Mutating a nanobody against a tetratricopeptide repeat protein

The target is a tetratricopeptide repeat-containing protein from Geodermatophilaceae.

Target sequence: MTHPFEIDLHSEFLQADLFLSMGQPIEAARVLQRVVAAEPRNEAALELLARSYFGSAQLGRAEETLLRLVELAPANGWARRALARTLERQSRTEEAVPHHRVADALGAD

Starting nanobody, numbered sequentially along the chain: QLQLVESGGGLVQAGGSMRLSCAASRNFNLPLMGWHRQAPGKQRELVAKILFSTTNYADSVKGRFTISRDNTKNTVYLQMNSLKVEDTAVYYCAAAETRLFTAYWGQGTQVTVSS

Backbone model:
């Protein structure tokens, strides 16, 4: 049985995914902020939101989103690698090293 | 602080078997323990891991290698059967602690499979 808002949230998630495929990460992020606000433990939405912030060069917000995702799902190798790359894009390469080491241990590409 | 010590490597003929061991130097909660390998001229690759109670294997070793652990000693094992020349590599033990912001890597042990 779906939550009363799930139909709207599912449609918004698909719309955000479409925005990303069209190269519109700012619009994707706006939609996903609403999805994550309603479902703060939704791993798929957090991943897509992090991709949207990264793609729109909102690196501080991407980092914050990825920290939430790795805390929720510590075994998520993609998220750990994405966090490392987000730090590198902010010229914080030394801080990225331990995250790369964890991503490697998890078998992430 | 935490050290991973690999043992059990060496020279083995193709078709043979070998067992690798990796012990953590302290009694630490390590929900992730696993084995990686790096063949000459290749990038390091995951061979097998245990994450909590779930095991995963690289496709190239499924059915031939078995990972297991002794949680009372924080030791992970890799039983390697039906070895092929292509399995020749330096094998590294890796582990990550419960908070998963720190990973530990061993120094590696050479496995050489001769035809």
């Amino acid at each position: 049985m779906t939550h009363p808002f799930e139909i709207d949230l599912h449609s918004e998630f698909l719309q955000a995914d479409l925005f990303l495929s069209m190269g519109q990460p700012i619009e994707a992020a706006r939609v996903l902020q609403r999805v994550v606000a309603a479902e703060p433990r939704n791993e798929a939405a957090l991943e897509l939101l992090a991709r949207s912030y990264f793609g729109s060069a909102q690196l501080g917000r991407a980092e914050e989103t990825l920290l939430r995702l790795v805390e929720l799902a510590p075994a998520n190798g993609w998220a750990r690698r994405a966090l490392a790359r987000t730090l590198e894009r902010q010229s914080r390469t030394e801080e990225a090293v331990p995250h790369h080491r964890v991503a490697d241990a998890l078998g992430a590409d | 602080q935490l050290q991973l010590v690999e043992s059990g490597g060496g020279l083995v003929q193709a078709g043979g078997s070998m067992r690798l061991s990796c012990a953590a130097s302290r009694n630490f909660n390590l929900p992730l323990m696993g084995w990686h390998r790096q063949a000459p001229g290749k990038q390091r690759e995951l061979v097998a891991k245990i994450l909590f109670s779930t095991t995963n294997y690289a496709d190239s070793v499924k059915g031939r290698f078995t990972i297991s652990r002794d949680n009372t000693k924080n030791t992970v094992y890799l039983q390697m059967n039906s070895l092929k020349v292509e399995d020749t590599a330096v094998y590294y033990c890796a582990a990550a602690e419960t908070r998963l912001f720190t990973a530990y890597w061993g120094q590696g042990t050479q496995v050489t499979v001769s035809s």

All structures and outcomes here are computed predictions, untested by experiment.

What happens if the binder takes S53G in CDR2 with R99D, L100G and F101G in CDR3? The set is predicted to be severely damaging, and no reliable pose emerges. In the starting design, L100 rests on target P74 and F101 on target V70. Glycine removes both hydrophobic side chains and may loosen the loop, though no single mutation can be blamed.

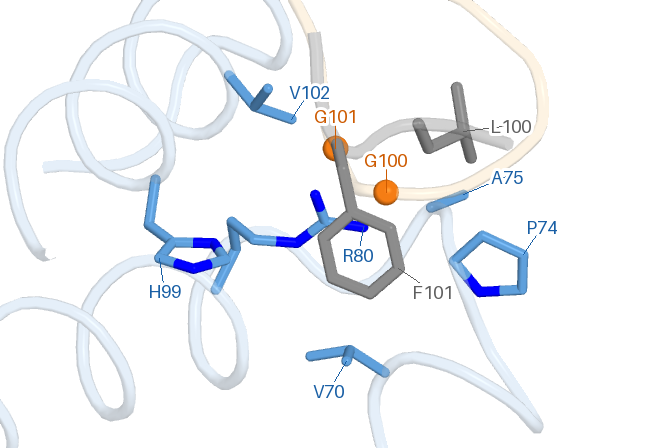
L100G and F101G overlaid on the earlier pose near target V70, P74 and R80, with old side chains gray, new ones orange and target residues blue. Here and below, any dashes link polar atoms that lie close in one sampled model; a bond that most other predictions lack is treated as absent in the text.

What about L100W alone? This is also predicted to be strongly damaging. The leucine touches target P74 while its backbone hydrogen-bonds to target R80. With tryptophan the binder cannot be placed with confidence, perhaps because the ring is too bulky there.

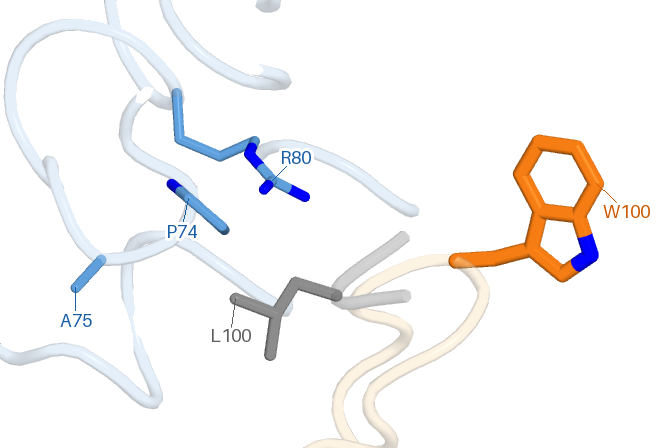
L100W overlaid on the earlier pose near target P74, A75 and R80.

How does the binder fare with L32F in CDR1, L51W in CDR2, and L100I and Y104R in CDR3? The prediction is heavily damaging, with no dependable pose. Binder L32 ordinarily meets target A105 and L106, and binder L51 meets target A75. Aromatic rings may crowd these contacts, but the CDR3 mutations could also contribute.

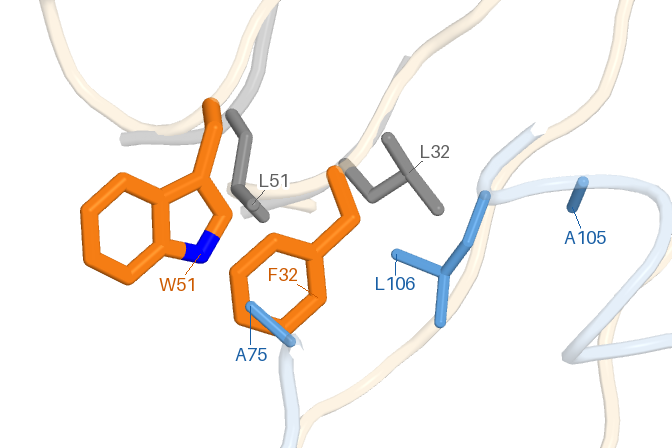
L51W and L32F overlaid on the earlier pose near target A75, A105 and L106.

And F101W alone, in CDR3? It is predicted to be highly advantageous, and the variant becomes the running best. Tryptophan keeps phenylalanine's contact with target V70 and also reaches target R80 and H99. A broad ring can lie against arginine and histidine, which plausibly explains the gain. Binder framework W105 also gains packing and a hydrogen bond to the backbone at target R101.

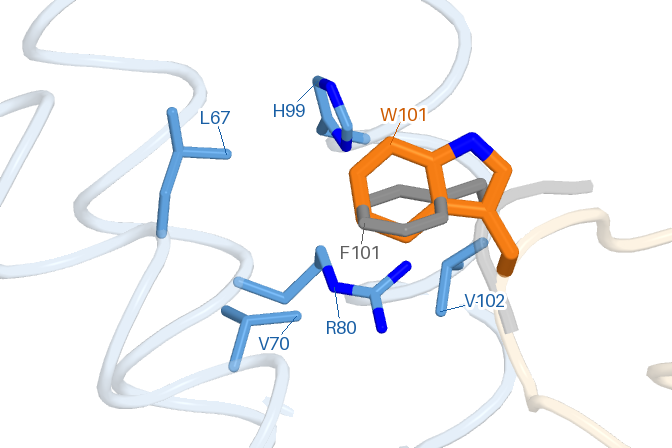
F101W with target V70, R80 and H99.

What follows from L32I in CDR1 with A96V, W101N and T102E in CDR3? Together they are predicted to be advantageous, and all are carried forward. The pose shifts. Binder I32 now spans target P74, A75 and L106, while V96 reaches the hydrophobic target residues V102 and L106, where alanine had no steady contact. N101 gives up target V70 but keeps H99 and hydrogen-bonds to R80, a natural partner for its amide. E102, like the threonine, only grazes target V102.

Elsewhere, binder H36 and K49 gain hydrogen bonds to the target backbone at A105 and A75 respectively, and binder L100 loses its contacts. The credit belongs to the whole set.

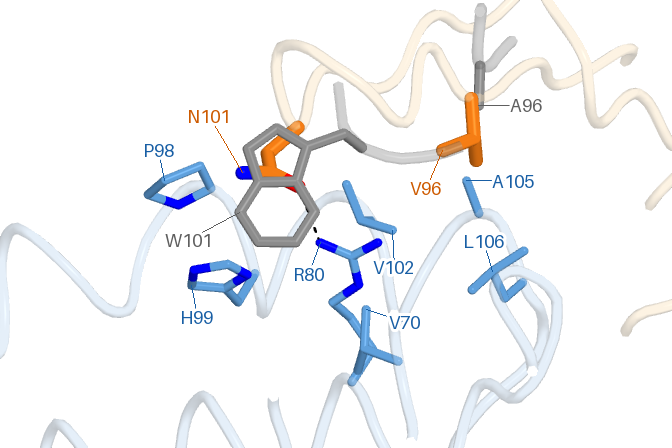
W101N and A96V with target R80, H99, V102 and L106.

What if each CDR takes a mutation, with P31Y, L51S and N101G? This trial is predicted to be very damaging. Binder position 31 stays out of contact, serine loses leucine's packing against target P74 and A75, and glycine loses asparagine's hold on target R80 and H99. These losses probably outweigh a new contact between binder T98 and target P74.

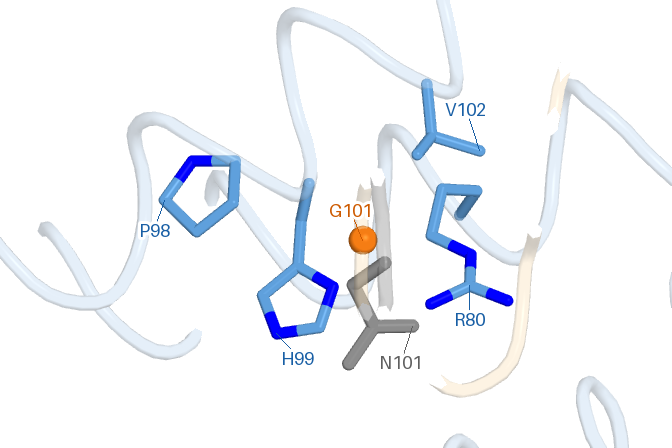
N101G with target R80, P98, H99 and V102.

What does K49D do in CDR2? On its own it is predicted to be severely damaging, leaving no convincing pose. Lysine donates hydrogen bonds to the target backbone at A75 and L106. Aspartate is shorter, negative and unable to donate to those carbonyl oxygens, which likely explains the result.

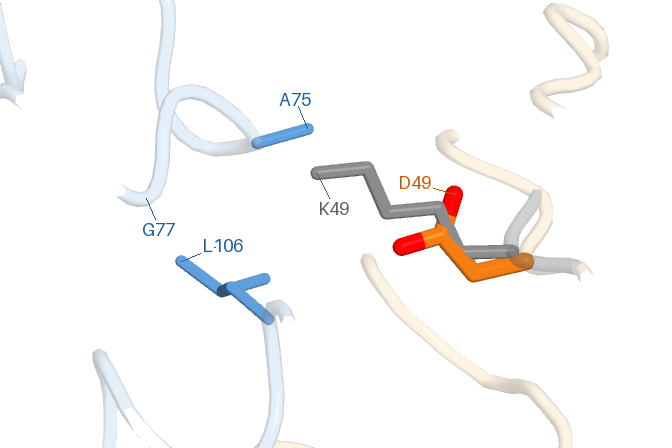
K49D overlaid on the earlier pose near target A75, G77 and L106.

How about P31L, L51A and T98A, again spread across the CDRs? The combination is predicted to be advantageous and becomes the running best. Where threonine only brushed target P74, the backbone of A98 hydrogen-bonds to target R80. Binder V96 adds target A105, while binder W105 loses target D104. Binder L31 makes no steady contact and A51 hardly reaches target A75, so the new bond may be worth more than leucine's packing, although the trial does not isolate it.

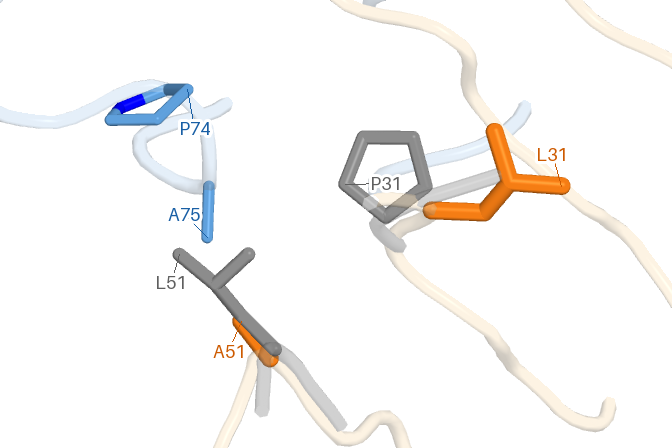
L51A and P31L with target P74 and A75.

Where does I32F, in CDR1, leave the design? The mutation is predicted to be strongly damaging. Isoleucine bridges target P74, A75 and L106, whereas phenylalanine keeps only P74, and binder N101 slips off target H99. Despite new contacts elsewhere with target D104 and A105, a flat ring seems to fit worse than a compact, branched chain.

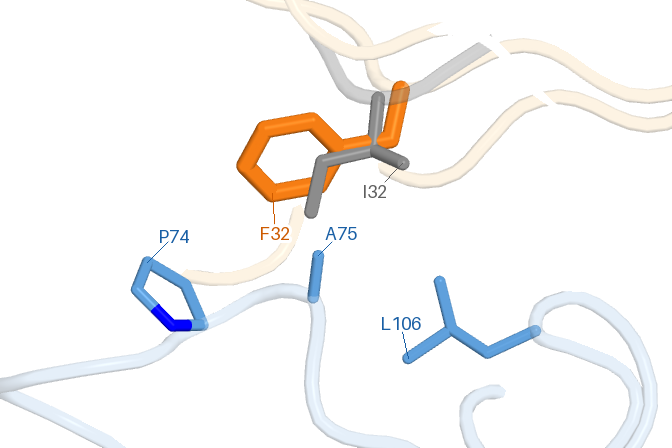
I32F with target P74, A75 and L106.

What comes of I32V together with A98Y, L100E and N101G in CDR3? They are predicted to be heavily damaging, and the pose becomes uncertain. Binder A98 and N101 both hydrogen-bond to target R80 in the running best, so replacing them together may undo that anchor.

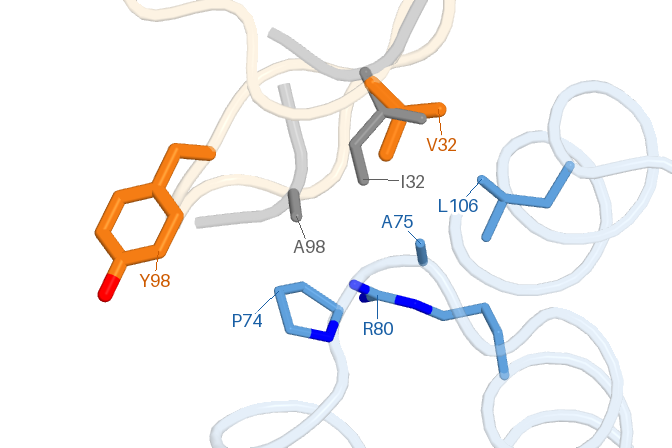
I32V and A98Y with target P74, A75, R80 and L106.

What if neighbouring CDR3 residues change, as N101Y, E102Y and A103N? The outcome is predicted to be severely damaging, with no trustworthy pose to inspect. Possible causes include losing the amide that bonds to target R80 and putting a polar group where alanine meets the hydrophobic target V102.

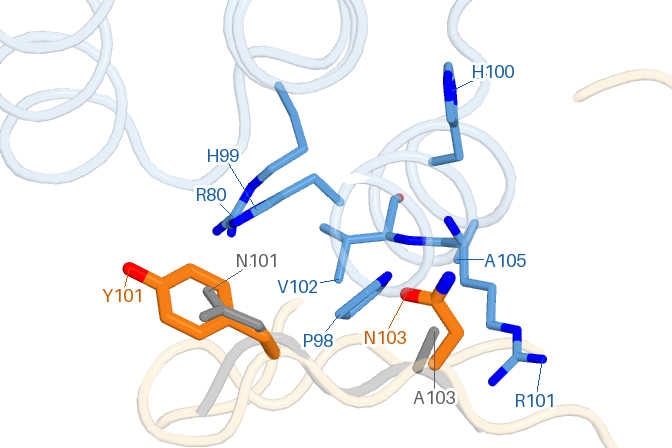
N101Y and A103N overlaid on the earlier pose near target R80, H99 and V102.

How does I32H compare with the running best? It is predicted to be very damaging. Histidine retains target A75 and L106 but loses P74. Although binder A98 picks up target P74 and A75, the binder loses its K49 bond to target A75, its N101 contact with target H99 and its A103 contact with target V102. A polar ring in CDR1 appears to unsettle the other loops too.

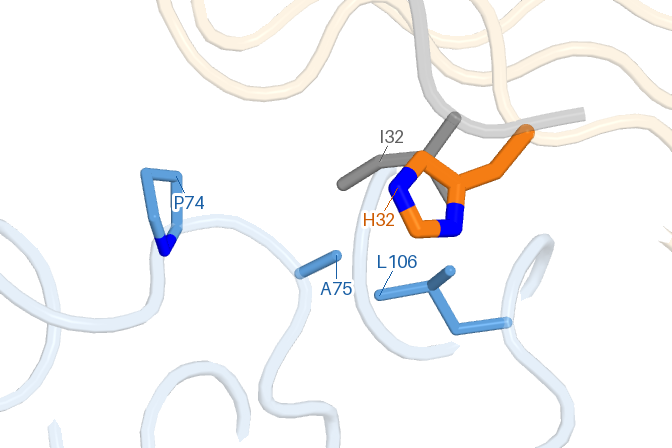
I32H with target P74, A75 and L106.

What about A98H, N101S, E102K and A103M, all in CDR3? This set is predicted to be strongly damaging, and no clear pose remains. Larger side chains replace the alanines beside target R80 and V102, and serine has less reach than asparagine. Crowding or a lost hydrogen bond could be responsible, but there are no new contacts to check.

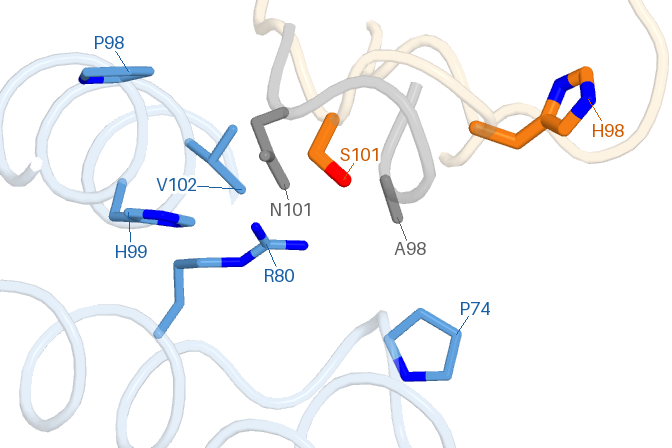
N101S and A98H overlaid on the earlier pose near target P74, R80 and H99.

What happens when I32T accompanies A98P and A103V in CDR3? The prediction is heavily damaging. Proline keeps the backbone bond to target R80 and adds P74, and valine extends from target V102 to R101 and A105. Threonine, however, holds only target L106, and binder N101 loses target H99. Extra packing nearby apparently cannot make up for those losses.

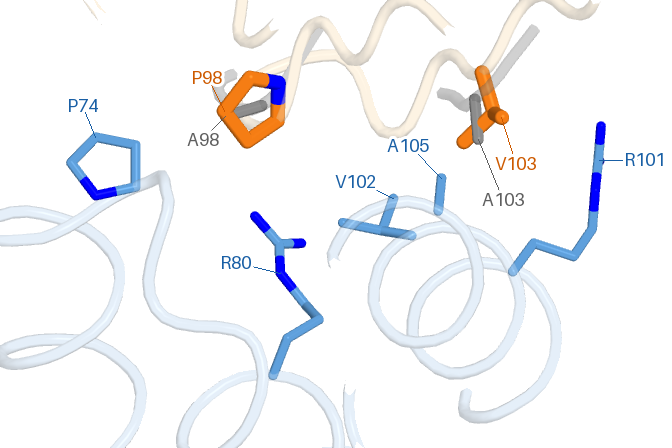
A103V and A98P with target P74, R80, R101, V102 and A105.

And F28V and I32V in CDR1, with N101G and E102Q in CDR3? These are predicted to be very damaging. Binder position 28 stays out of contact, V32 keeps isoleucine's partners, and Q102 still just grazes target V102. The clearest change is that G101 loses the hydrogen bond to target R80 and the packing on H99, making it the likeliest cause.

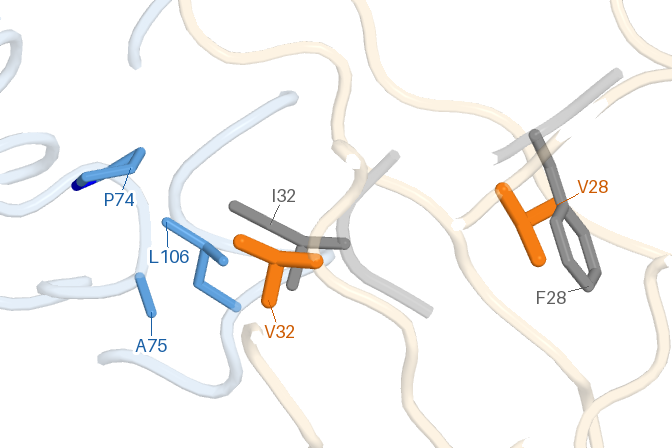
I32V and F28V with target P74, A75 and L106.

What results from I32W with A94L and A103G in CDR3? The trial is predicted to be severely damaging, without a credible pose. Tryptophan may overfill isoleucine's place by target P74, A75 and L106, leucine may crowd target A105, and glycine removes the methyl group beside target V102.

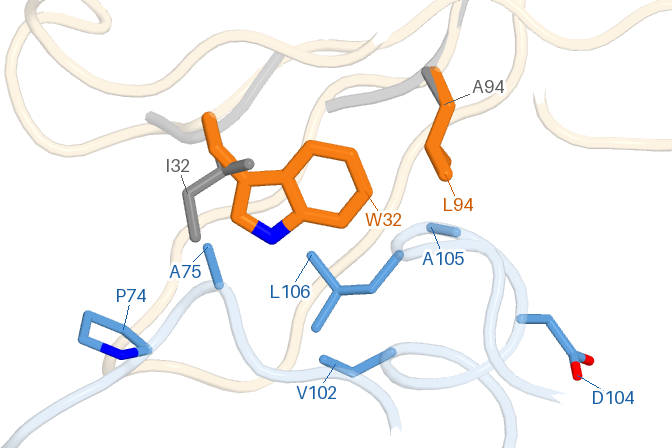
I32W and A94L overlaid on the earlier pose near target P74, A75, A105 and L106.

How does A51F in CDR2 fare with A98D, L100G and N101G in CDR3? The group is predicted to be strongly damaging. Phenylalanine restores packing on target P74 and A75, and aspartate touches P74 too. But binder positions 98 and 101 both lose their hydrogen bonds to target R80, and binder V96 leaves target A105. This again suggests that the hold on R80 matters more than added packing.

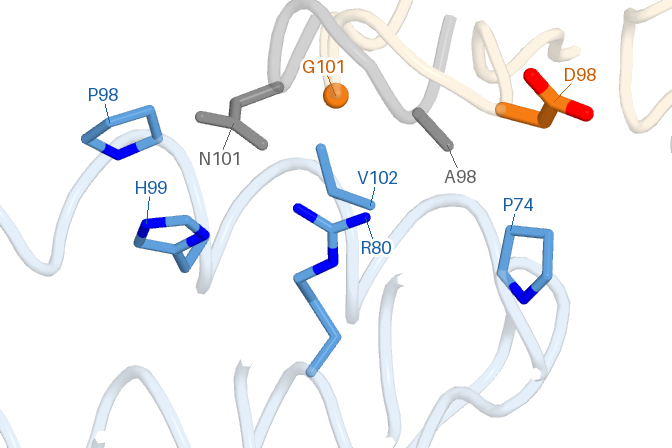
N101G and A98D with target P74, R80 and H99.

The best design overall comes from the eighth trial. It carries P31L, L32I, L51A, A96V, T98A, F101N and T102E, and its predicted interface is confident and far better than the starting one.

Final sequence: QLQLVESGGGLVQAGGSMRLSCAASRNFNLLIMGWHRQAPGKQRELVAKIAFSTTNYADSVKGRFTISRDNTKNTVYLQMNSLKVEDTAVYYCAAVEARLNEAYWGQGTQVTVSS

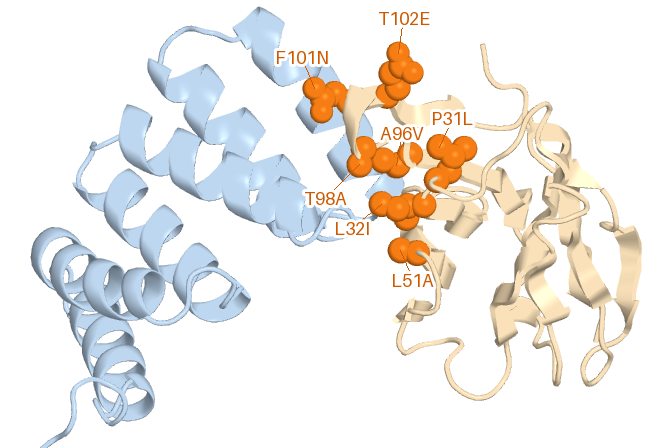
The final complex, with the target pale blue, the binder pale orange and side chains that differ from the start as orange spheres.

So what does this target want from a binder? The predictions favor compact hydrophobic side chains: isoleucine at binder position 32 against target P74, A75 and L106, valine at 96 against target V102, A105 and L106, and alanine at 103 against target V102. They favor hydrogen-bond donors facing the target backbone, with binder K49 reaching target A75 and L106 and binder H36 reaching target A105. Framework L46 and W105 add packing on target G107 and A105.

They also favor holding target R80 through the backbone of binder A98 and through a side chain at 101 that reaches target H99 as well, as asparagine does and tryptophan does in the earlier pose. Single mutations argue against rings at binder position 32, aspartate at 49 and, in the starting design, tryptophan at 100. Glycine at 101 also looks worth avoiding, though it appears only alongside other mutations.